# Reading a nanobody interface on a DUF4890 domain-containing protein

The target is a DUF4890 domain-containing protein from Bacteroidota, and the binder is a nanobody.

Target sequence: MKNTIILALFILFTAAIPAKAQNKKLNAEQKTELKQRFEDYRARLNLNPIQATEVRAIDSAYLMGLAELKKSSSGKFAKLKKFKGISADRDKKMKGVLNDTQYKQYLEFKEEMKQELKEMNQKQ

Starting nanobody sequence: DVQLQESGGGLVQAGGSLRLSCAASGSISSFRAVGWWRQAPGKEREFVARILNNGRTILADSVKGRFTISIDSAENTLALQMNRLKPEDTAVYYCFARKLLSYWGQGTQVTVSS

In silico complex, binder last:
């Protein structure tokens, strides 16, 4: 779940944004800032070793689901519906692994990433 | 709506020390992270150090062992203690703060002469 997973999550997060936004390139500063937000979120979770293993597995399955969706020939609305399902499944699994405080932090991280990607897209 | 103001920059000889401060208009404890970036002439801004709202610190590899980042909650200020300064530390140093968005100060010049 190291730098490769962080980069893959960054790429796949842009798939949840409108196609126009997906065509914009992020500069090196923006990529570093997104990577730091991900690193900081994980540091705040204070996962025990069992949770760390399970979170890694949940996020791997999420990334695989998003990668399959990106390769799909489905239309825009079908892809959005499938994305919402993949995201909801991740949330449900995280709720089973994380305690209430950790799960709140996870949800705040999702909102933080969404807003930052939106702002970076608009500033480009 | 968030205002950050750096101070403490200046000219120092290699091997010397400087302490930067950053005052914030809002409570520093309300941010998820606060820290420092720097920009040398002709280069992109680069990360220096940050401290998280749970107290954890992260420093760039190039400054580990030489720089220390801290928060004074009573003064509502962020500090960067820079020791054993090198000419390659010459840059404008920017304070930053993160919530949902990132906020930046105007910067303070640090010049390290050989």
């Amino acid at each position: 779940m190291k730098n490769t997973i962080i980069l893959a999550l960054f790429i796949l997060f842009t798939a949840a944004i409108p196609a126009k936004a997906q065509n914009k390139k992020l500069n090196a500063e923006q990529k570093t800032e997104l990577k730091q937000r991900f690193e900081d979120y994980r540091a705040r979770l204070n996962l025990n070793p069992i949770q760390a293993t399970e979170v890694r597995a949940i996020d791997s399955a999420y990334l695989m689901g998003l990668a399959e969706l990106k390769k799909s020939s489905s239309g825009k609305f079908a892809k959005l519906k499938k994305f919402k399902g993949i995201s909801a499944d991740r949330d449900k699994k995280m709720k089973g692994v994380l305690n209430d405080t950790q799960y709140k932090q996870y949800l705040e991280f999702k909102e933080e990433m969404k807003q930052e990607l939106k702002e970076m897209n608009q500033k480009q | 709506d968030v205002q950050l103001q750096e101070s403490g920059g200046g000219l120092v000889q290699a091997g010397g020390s400087l302490r930067l401060s950053c005052a914030a208009s809002g409570s520093i404890s309300s941010f998820r992270a606060v820290g420092w970036w720097r920009q040398a002439p002709g280069k992109e801004r680069e990360f220096v150090a940050r401290i998280l709202n749970n107290g954890r610190t992260i420093l760039a590899d190039s400054v580990k062992g030489r720089f220390t980042i801290s928060i004074d909650s009573a003064e509502n200020t962020l500090a960067l203690q820079m020791n054993r300064l090198k000419p390659e530390d010459t840059a404008v140093y920017y304070c930053f703060a993160r919530k949902l968005l990132s906020y930046w100060g105007q910067g303070t010049q640090v010049t390290v002469s050989s």

Residues are numbered sequentially along each chain. Structures and outcomes alike are computed: every change in binding below is a prediction, not a measurement.

The site is mostly helical and rich in acids. The target's E29, E33, E39 and D40 lie on one stretch and E108, E111, E112, E116 and E119 on another, with basic R37 and R44 among them. In the starting model, the binder's R50 forms salt bridges with E39 and D40. Its R32 pairs with E108 and E112 but sits close to R44, a like charge. Its R98 pairs with E33 but crowds R37 in the same way. The binder's framework residues W37, R45 and F47 touch E29, T32 and Q36.

## CDR loops along R37, D40 and R44

Q: The first variant makes A33Y + R56W, in CDR1 and CDR2 of the starting design. What happens?

A: Computed binding goes down sharply, and the starting design stays the best. A33 makes only slight contact with the target's D40, while R56 lies against A43. With both mutations the model settles on no reliable pose, so no new contacts can be read. Both new side chains are bulky and aromatic, and may not fit, but the pair cannot be separated.

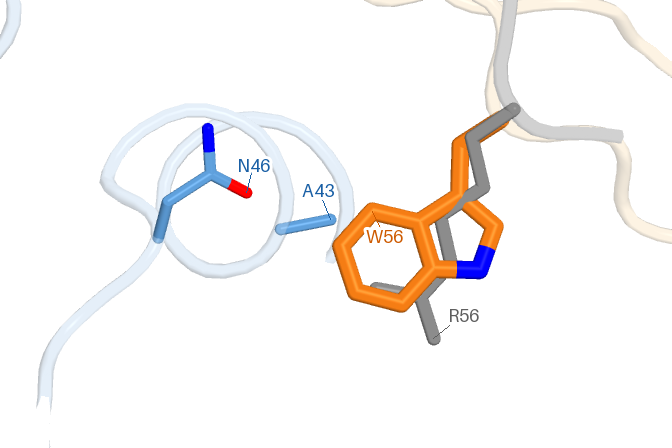
R56W near the target's A43 and N46, modelled on the earlier pose; old side chain gray, new one orange, target residues blue. These views use one predicted model apiece and draw its polar contacts as dashes; the text goes by what most predictions agree on, which may be fewer bonds.

Q: The next variant changes CDR3 of the starting design, with R98Y + L100V. Does binding gain or lose?

A: Computed binding goes up, and both mutations are carried forward. R98 had a salt bridge with E33 but sat near the like-charged R37. Y98 gives up that salt bridge, packs on R37 and hydrogen-bonds to D40. V100 keeps the contact with E112, adds Q115, and its backbone hydrogen-bonds to R37, a bond K99's backbone made before. Relief from the repulsion at R37 probably helps, though the two mutations are not tested apart.

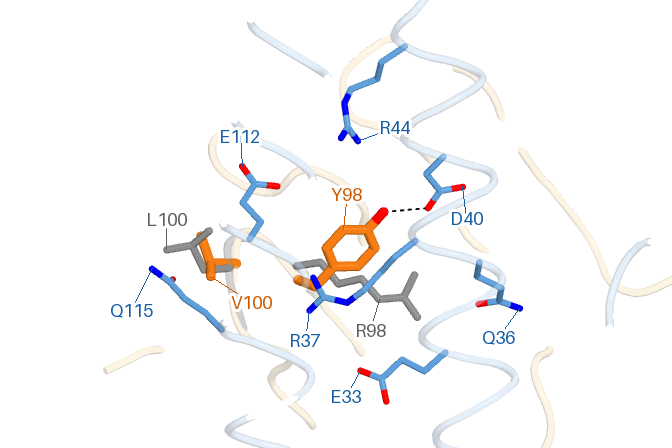
R98Y + L100V beside the target's E33, Q36, R37, D40, R44, E112 and Q115.

Q: From this best design so far, a variant combines N53D + R56I in CDR2 with L101S in CDR3. What is the result?

A: Up again: computed binding improves, and all three mutations are kept. N53 hardly met R44, whereas D53 forms a salt bridge with it. I56 rests on A43, a small nonpolar partner. S101 replaces leucine's packing on E119 with a hydrogen bond. Each change plausibly matches its neighbor better in charge or polarity, but their shares of the gain are unknown.

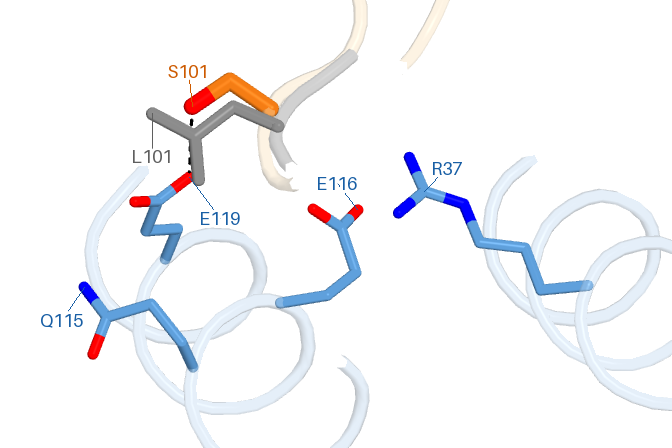
L101S near the target's R37, Q115, E116 and E119.

## CDR3 between R37 and the second acidic stretch

Q: How does the best design so far respond to V100K + S102D, both in CDR3?

A: Computed binding drops steeply, so V100 and S102 stay. V100 had packed on E112 and Q115, and S102 had hydrogen-bonded to R37. The variant has no dependable pose. Opposite charges could in principle pair K100 with E112 and D102 with R37, so the known contacts don't explain the loss.

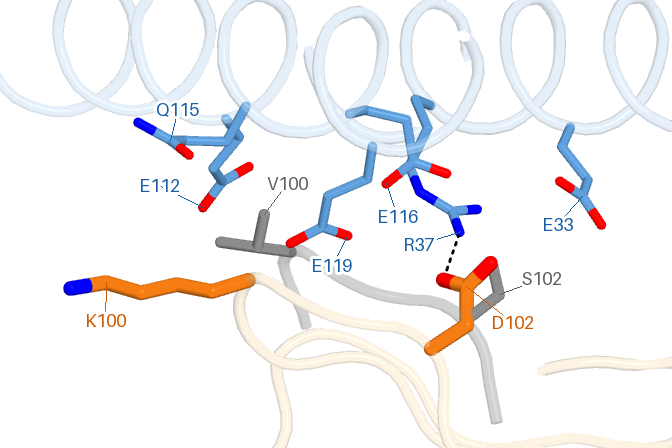
V100K + S102D near the target's E33, R37, E112, Q115, E116 and E119.

Q: A33L in CDR1 is now paired with S101A in CDR3. Better or worse?

A: Much worse by computed binding; neither mutation is kept. A33 has only light contact with D40 and R44, and S101 hydrogen-bonds to E119. Alanine's side chain cannot make that bond, and leucine is larger than the alanine it replaces. Either could hurt, but the pose is too uncertain to say which does.

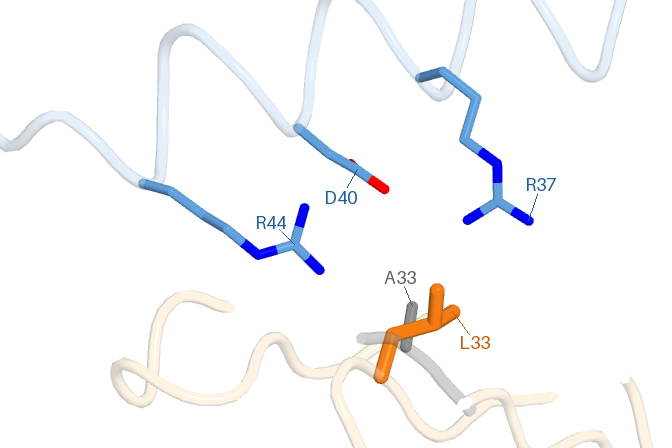
A33L near the target's R37, D40 and R44.

Q: What follows from Y98N + V100A + S102D, three mutations in CDR3?

A: A large fall in computed binding, which leaves the best design so far unchanged. Y98 had packed on R37 and bonded to D40, V100 had touched E112 and Q115, and S102 had bonded to R37. No trustworthy pose replaces these contacts. N98 and A100 are both smaller than what they replace, so lost packing is a likely part of the cause.

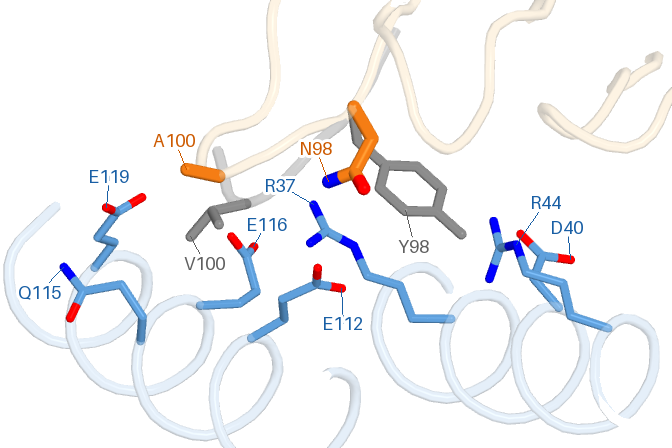
Y98N + V100A near the target's R37, D40, R44, E112, Q115, E116 and E119, modelled on the earlier pose.

## CDR2 over D40, with its neighbors

Q: Within CDR2, the variant L52A + I56L reshapes two nonpolar side chains. How does it fare?

A: Computed binding goes down by a wide margin, and L52 and I56 remain. Here the new contacts can be read. A52 only grazes D40, where L52 had packed, and L56 has no steady contact in place of I56's hold on A43. R32 also loses its backbone hydrogen bond to R44 and its packing there, and R50 leaves Q36. Alanine is probably too short to fill leucine's place.

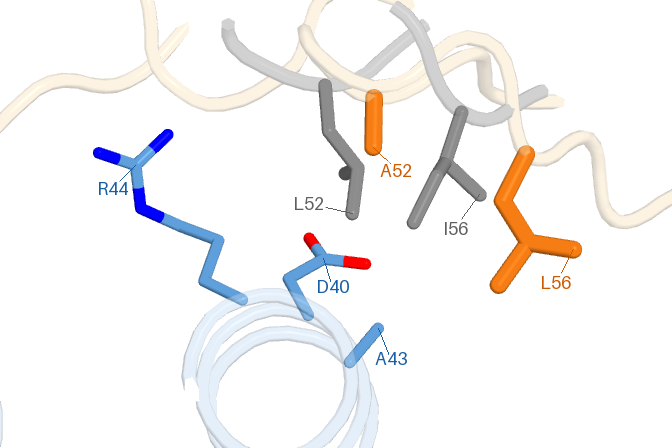
L52A + I56L near the target's D40, A43 and R44.

Q: Would larger or charged side chains serve, as in L52W in CDR2 with Y98E + V100I in CDR3?

A: No: computed binding falls heavily, and none of the three is carried forward. The model offers no firm pose. E98 would bring a negative charge to the place where Y98 bonds to D40, so repulsion is a reasonable suspicion. The effects of W52 and I100 cannot be separated from it.

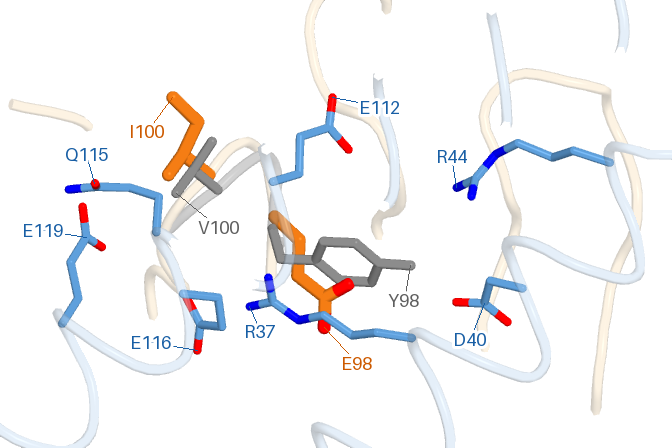
Y98E + V100I near the target's R37, D40, R44, E112, Q115, E116 and E119, modelled on the earlier pose.

Q: What does R50H in CDR2 do together with V100T in CDR3?

A: Computed binding stays about level, so the best design so far is retained. R50's salt bridges with E39 and D40 give way to a single hydrogen bond from H50 to D40. T100 keeps the backbone bond to R37 and the contact with Q115 but leaves E112. Elsewhere, R32 gains E112, W37 trades E29 for Q36, I58 gains D40, and D53 no longer packs on R44. These gains and losses may roughly cancel.

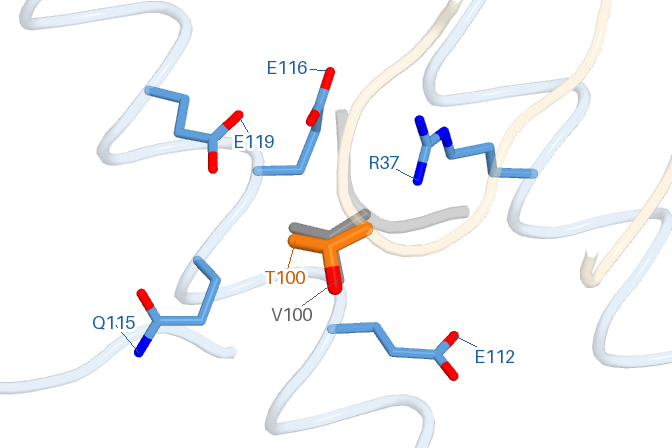
V100T near the target's R37, E112, Q115, E116 and E119.

Q: R32I in CDR1 is joined to L52K in CDR2. Which way does binding move?

A: Sharply down in computed binding, and both mutations are dropped. R32 had salt bridges with E108 and E112 despite its closeness to R44, and L52 had packed on D40. No pose is reliable here. Isoleucine's side chain offers neither charge nor a polar group to those acids, which may matter, but K52 came with it.

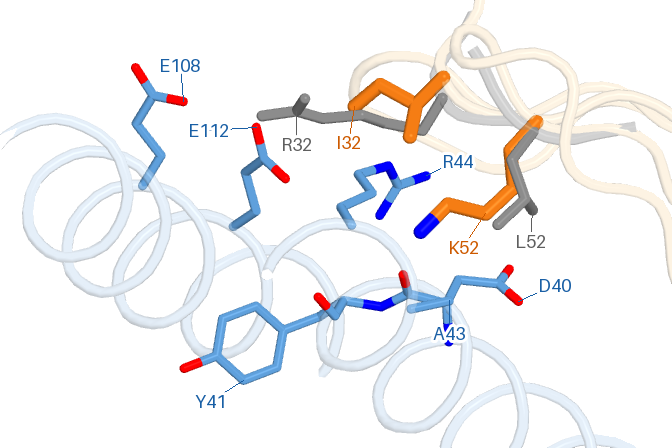
R32I + L52K near the target's D40, Y41, A43, R44, E108 and E112, modelled on the earlier pose.

Q: The same R32I now appears with R50M in CDR2. What is the outcome?

A: Computed binding is again far lower, and both arginines stay. R50 had paired with E39 and D40 and packed on Q36. Methionine carries no charge to pair with those acids, so this variant loses charged groups at two positions. That probably costs binding, although the uncertain pose hides the details.

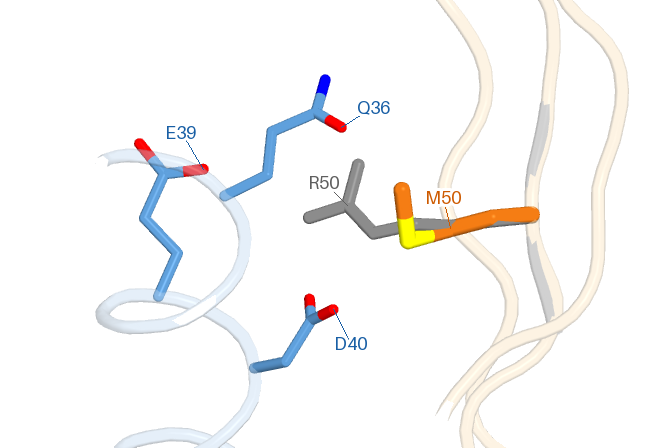
R50M near the target's Q36, E39 and D40, modelled on the earlier pose.

Q: What if L52F in CDR2 is combined with V100L in CDR3?

A: Computed binding suffers a large drop, and neither is adopted. L52 had packed on D40, and V100 on E112 and Q115. Both replacements are nonpolar but bigger, so crowding is possible. With no settled pose, the contacts can't confirm it.

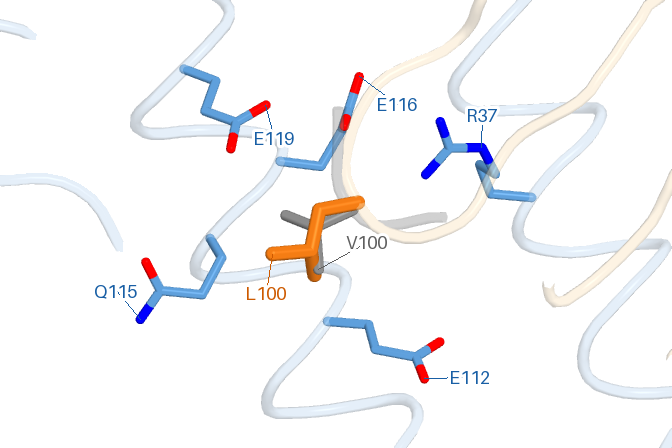
V100L near the target's R37, E112, Q115, E116 and E119.

Q: Next come R50S + D53S in CDR2 and V100P in CDR3. What do they do together?

A: They send computed binding far down, and all three are discarded. R50 had salt bridges with E39 and D40, and D53 had one with R44. Serine is uncharged and can form neither, which is the likeliest reason. P100 may add to the harm, but no confident model shows how.

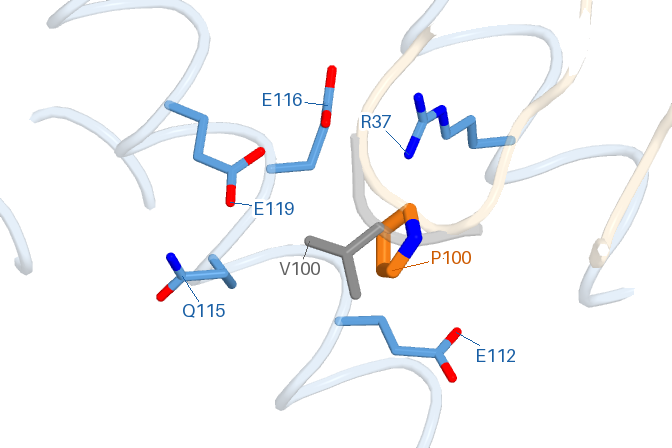
V100P near the target's R37, E112, Q115, E116 and E119, modelled on the earlier pose.

## Around R44, N46 and E112

Q: R32N in CDR1 is tried with V100Y in CDR3. How does this variant compare?

A: Computed binding goes up, and both mutations join the best design so far. N32 swaps R32's salt bridges for hydrogen bonds to R44 and E112, without the like charge beside R44. Y100 packs on E111, E112 and Q115, a broader contact than V100's, though the backbone bond to R37 is gone. L52 now also reaches R44, and N54 bonds to N46 and to the backbone of A43. Less repulsion and a larger side chain probably both help, in unknown proportion.

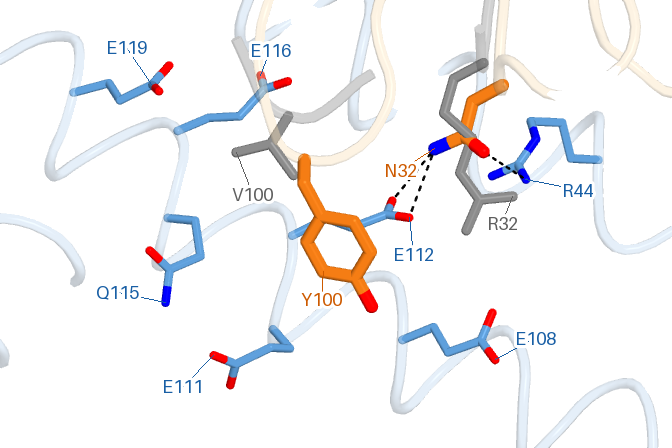
R32N + V100Y near the target's R44, E108, E111, E112, Q115, E116 and E119.

Q: With those in place, what do R50S + N54M do in CDR2?

A: Computed binding plunges, so R50 and N54 remain. R50 pairs with E39 and D40, and N54 bonds to N46 and A43's backbone. Serine lacks the charge and methionine lacks asparagine's polar amide, so both sets of contacts are likely weakened. No reliable pose tells them apart.

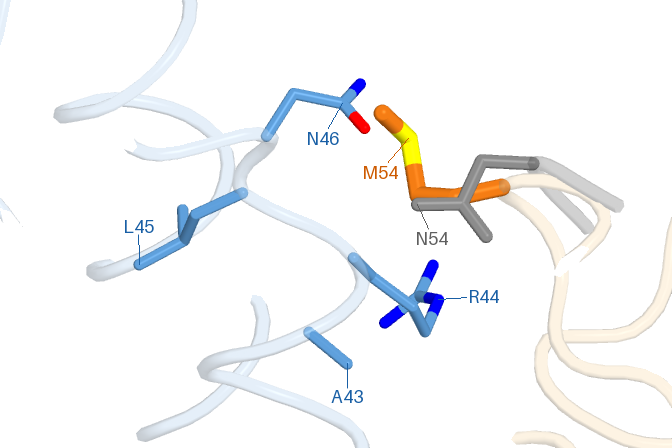
N54M near the target's A43, R44, L45 and N46, modelled on the earlier pose.

Q: Can CDR3 take two positive charges, Y100R + S102K?

A: It can, without gain: computed binding is essentially unchanged, and the best design so far stands. R100 keeps E112 but leaves E111 and Q115. K102 gives up S102's hydrogen bond to R37 and forms a salt bridge with E33. The new charge pairing may offset the lost packing.

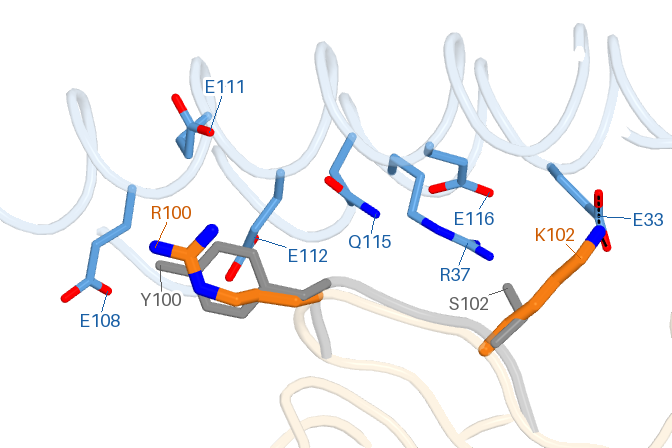
Y100R + S102K near the target's E33, R37, E108, E111, E112, Q115 and E116.

Q: And S101T + S102Y, also in CDR3?

A: Computed binding goes down greatly, and both serines are kept. T101 bonds to the target's K123 instead of E119, and Y102 packs on E33 instead of bonding to R37. Y98 gains E116, but N32 keeps only a backbone hydrogen bond to R44, and L52 loses R44. The bulk of Y102 may disturb the loop, though T101 could share the blame.

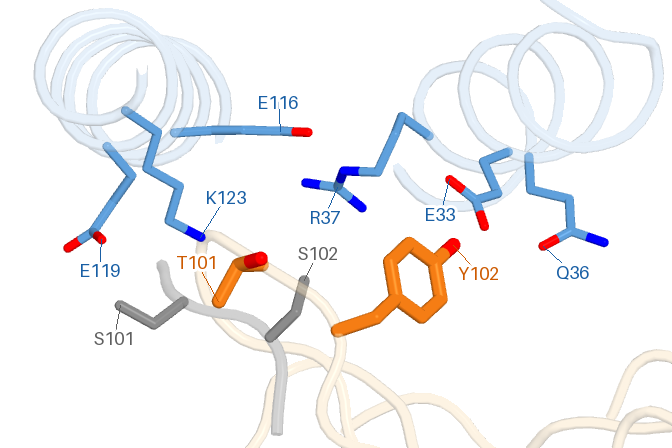
S101T + S102Y near the target's E33, Q36, R37, E116, E119 and K123.

Q: What is the effect of R50Y + N54I in CDR2?

A: A steep loss of computed binding; neither is carried forward. Tyrosine lacks the positive charge that R50 offers E39 and D40, and isoleucine cannot replace N54's hydrogen bonds to N46 and A43's backbone. Both losses probably count, but the pose is unreliable.

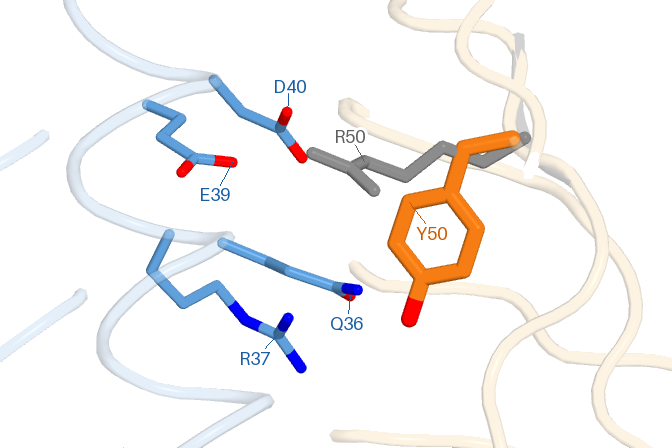
R50Y near the target's Q36, R37, E39 and D40, modelled on the earlier pose.

Q: Finally for CDR2, how do L52H + I58T behave?

A: Computed binding falls far, and L52 and I58 stay. L52 packs on D40 and R44, while I58 only brushes D40. Both replacements are more polar, so lost nonpolar packing is a plausible cause, but no firm pose supports a closer reading.

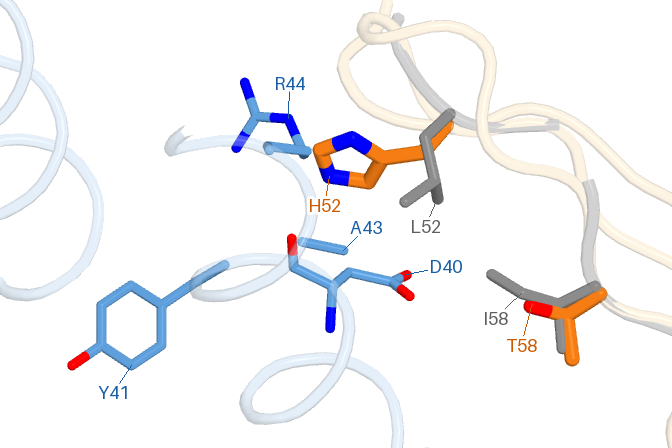
L52H + I58T near the target's D40, Y41, A43 and R44, modelled on the earlier pose.

## What this target wants from a binder

The best design overall carries R32N, N53D, R56I, R98Y, L100Y and L101S. Its computed binding is far above the starting design's, on a pose predicted with moderate confidence.

Final nanobody sequence: DVQLQESGGGLVQAGGSLRLSCAASGSISSFNAVGWWRQAPGKEREFVARILDNGITILADSVKGRFTISIDSAENTLALQMNRLKPEDTAVYYCFAYKYSSYWGQGTQVTVSS

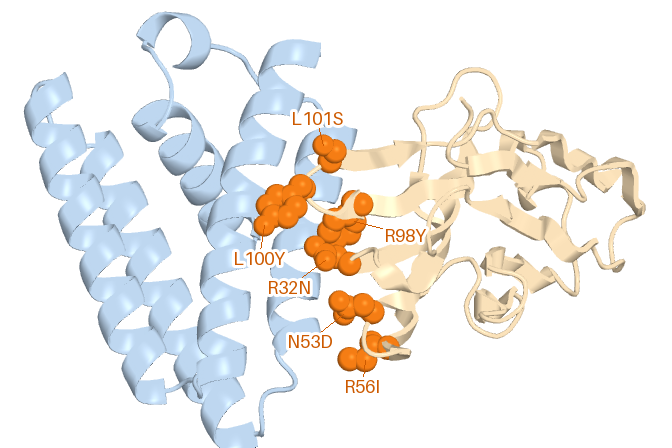
The whole final complex, target pale blue and binder pale orange, with the changed side chains as orange spheres.

The predictions favor a binder that answers each charge locally. Facing E39 and D40, position 50 wants a positive charge: serine, methionine and tyrosine all appear in much weaker variants, while histidine appears in one that holds level. Facing R44, D53 supplies the opposite charge, and at position 32 polar, uncharged asparagine looks better than arginine or isoleucine.

Position 52 seems to want leucine. Alanine, tryptophan, phenylalanine, lysine and histidine all coincide with large losses, though never alone. Isoleucine at 56 suits A43, and asparagine at 54 suits N46 and A43's backbone.

In CDR3, tyrosine at 98 serves R37 and D40 together, while asparagine and glutamate there accompany large losses. Position 100 favors tyrosine's broad packing by E111, E112 and Q115, with arginine about equal in its one trial. Serine fits at 101, beside E119. At 102 serine also works and lysine is tolerated, but aspartate and tyrosine are best avoided.

It also seems wise to leave A33 small. Since every variant here changes at least two residues, these are preferences to test one at a time, not settled rules.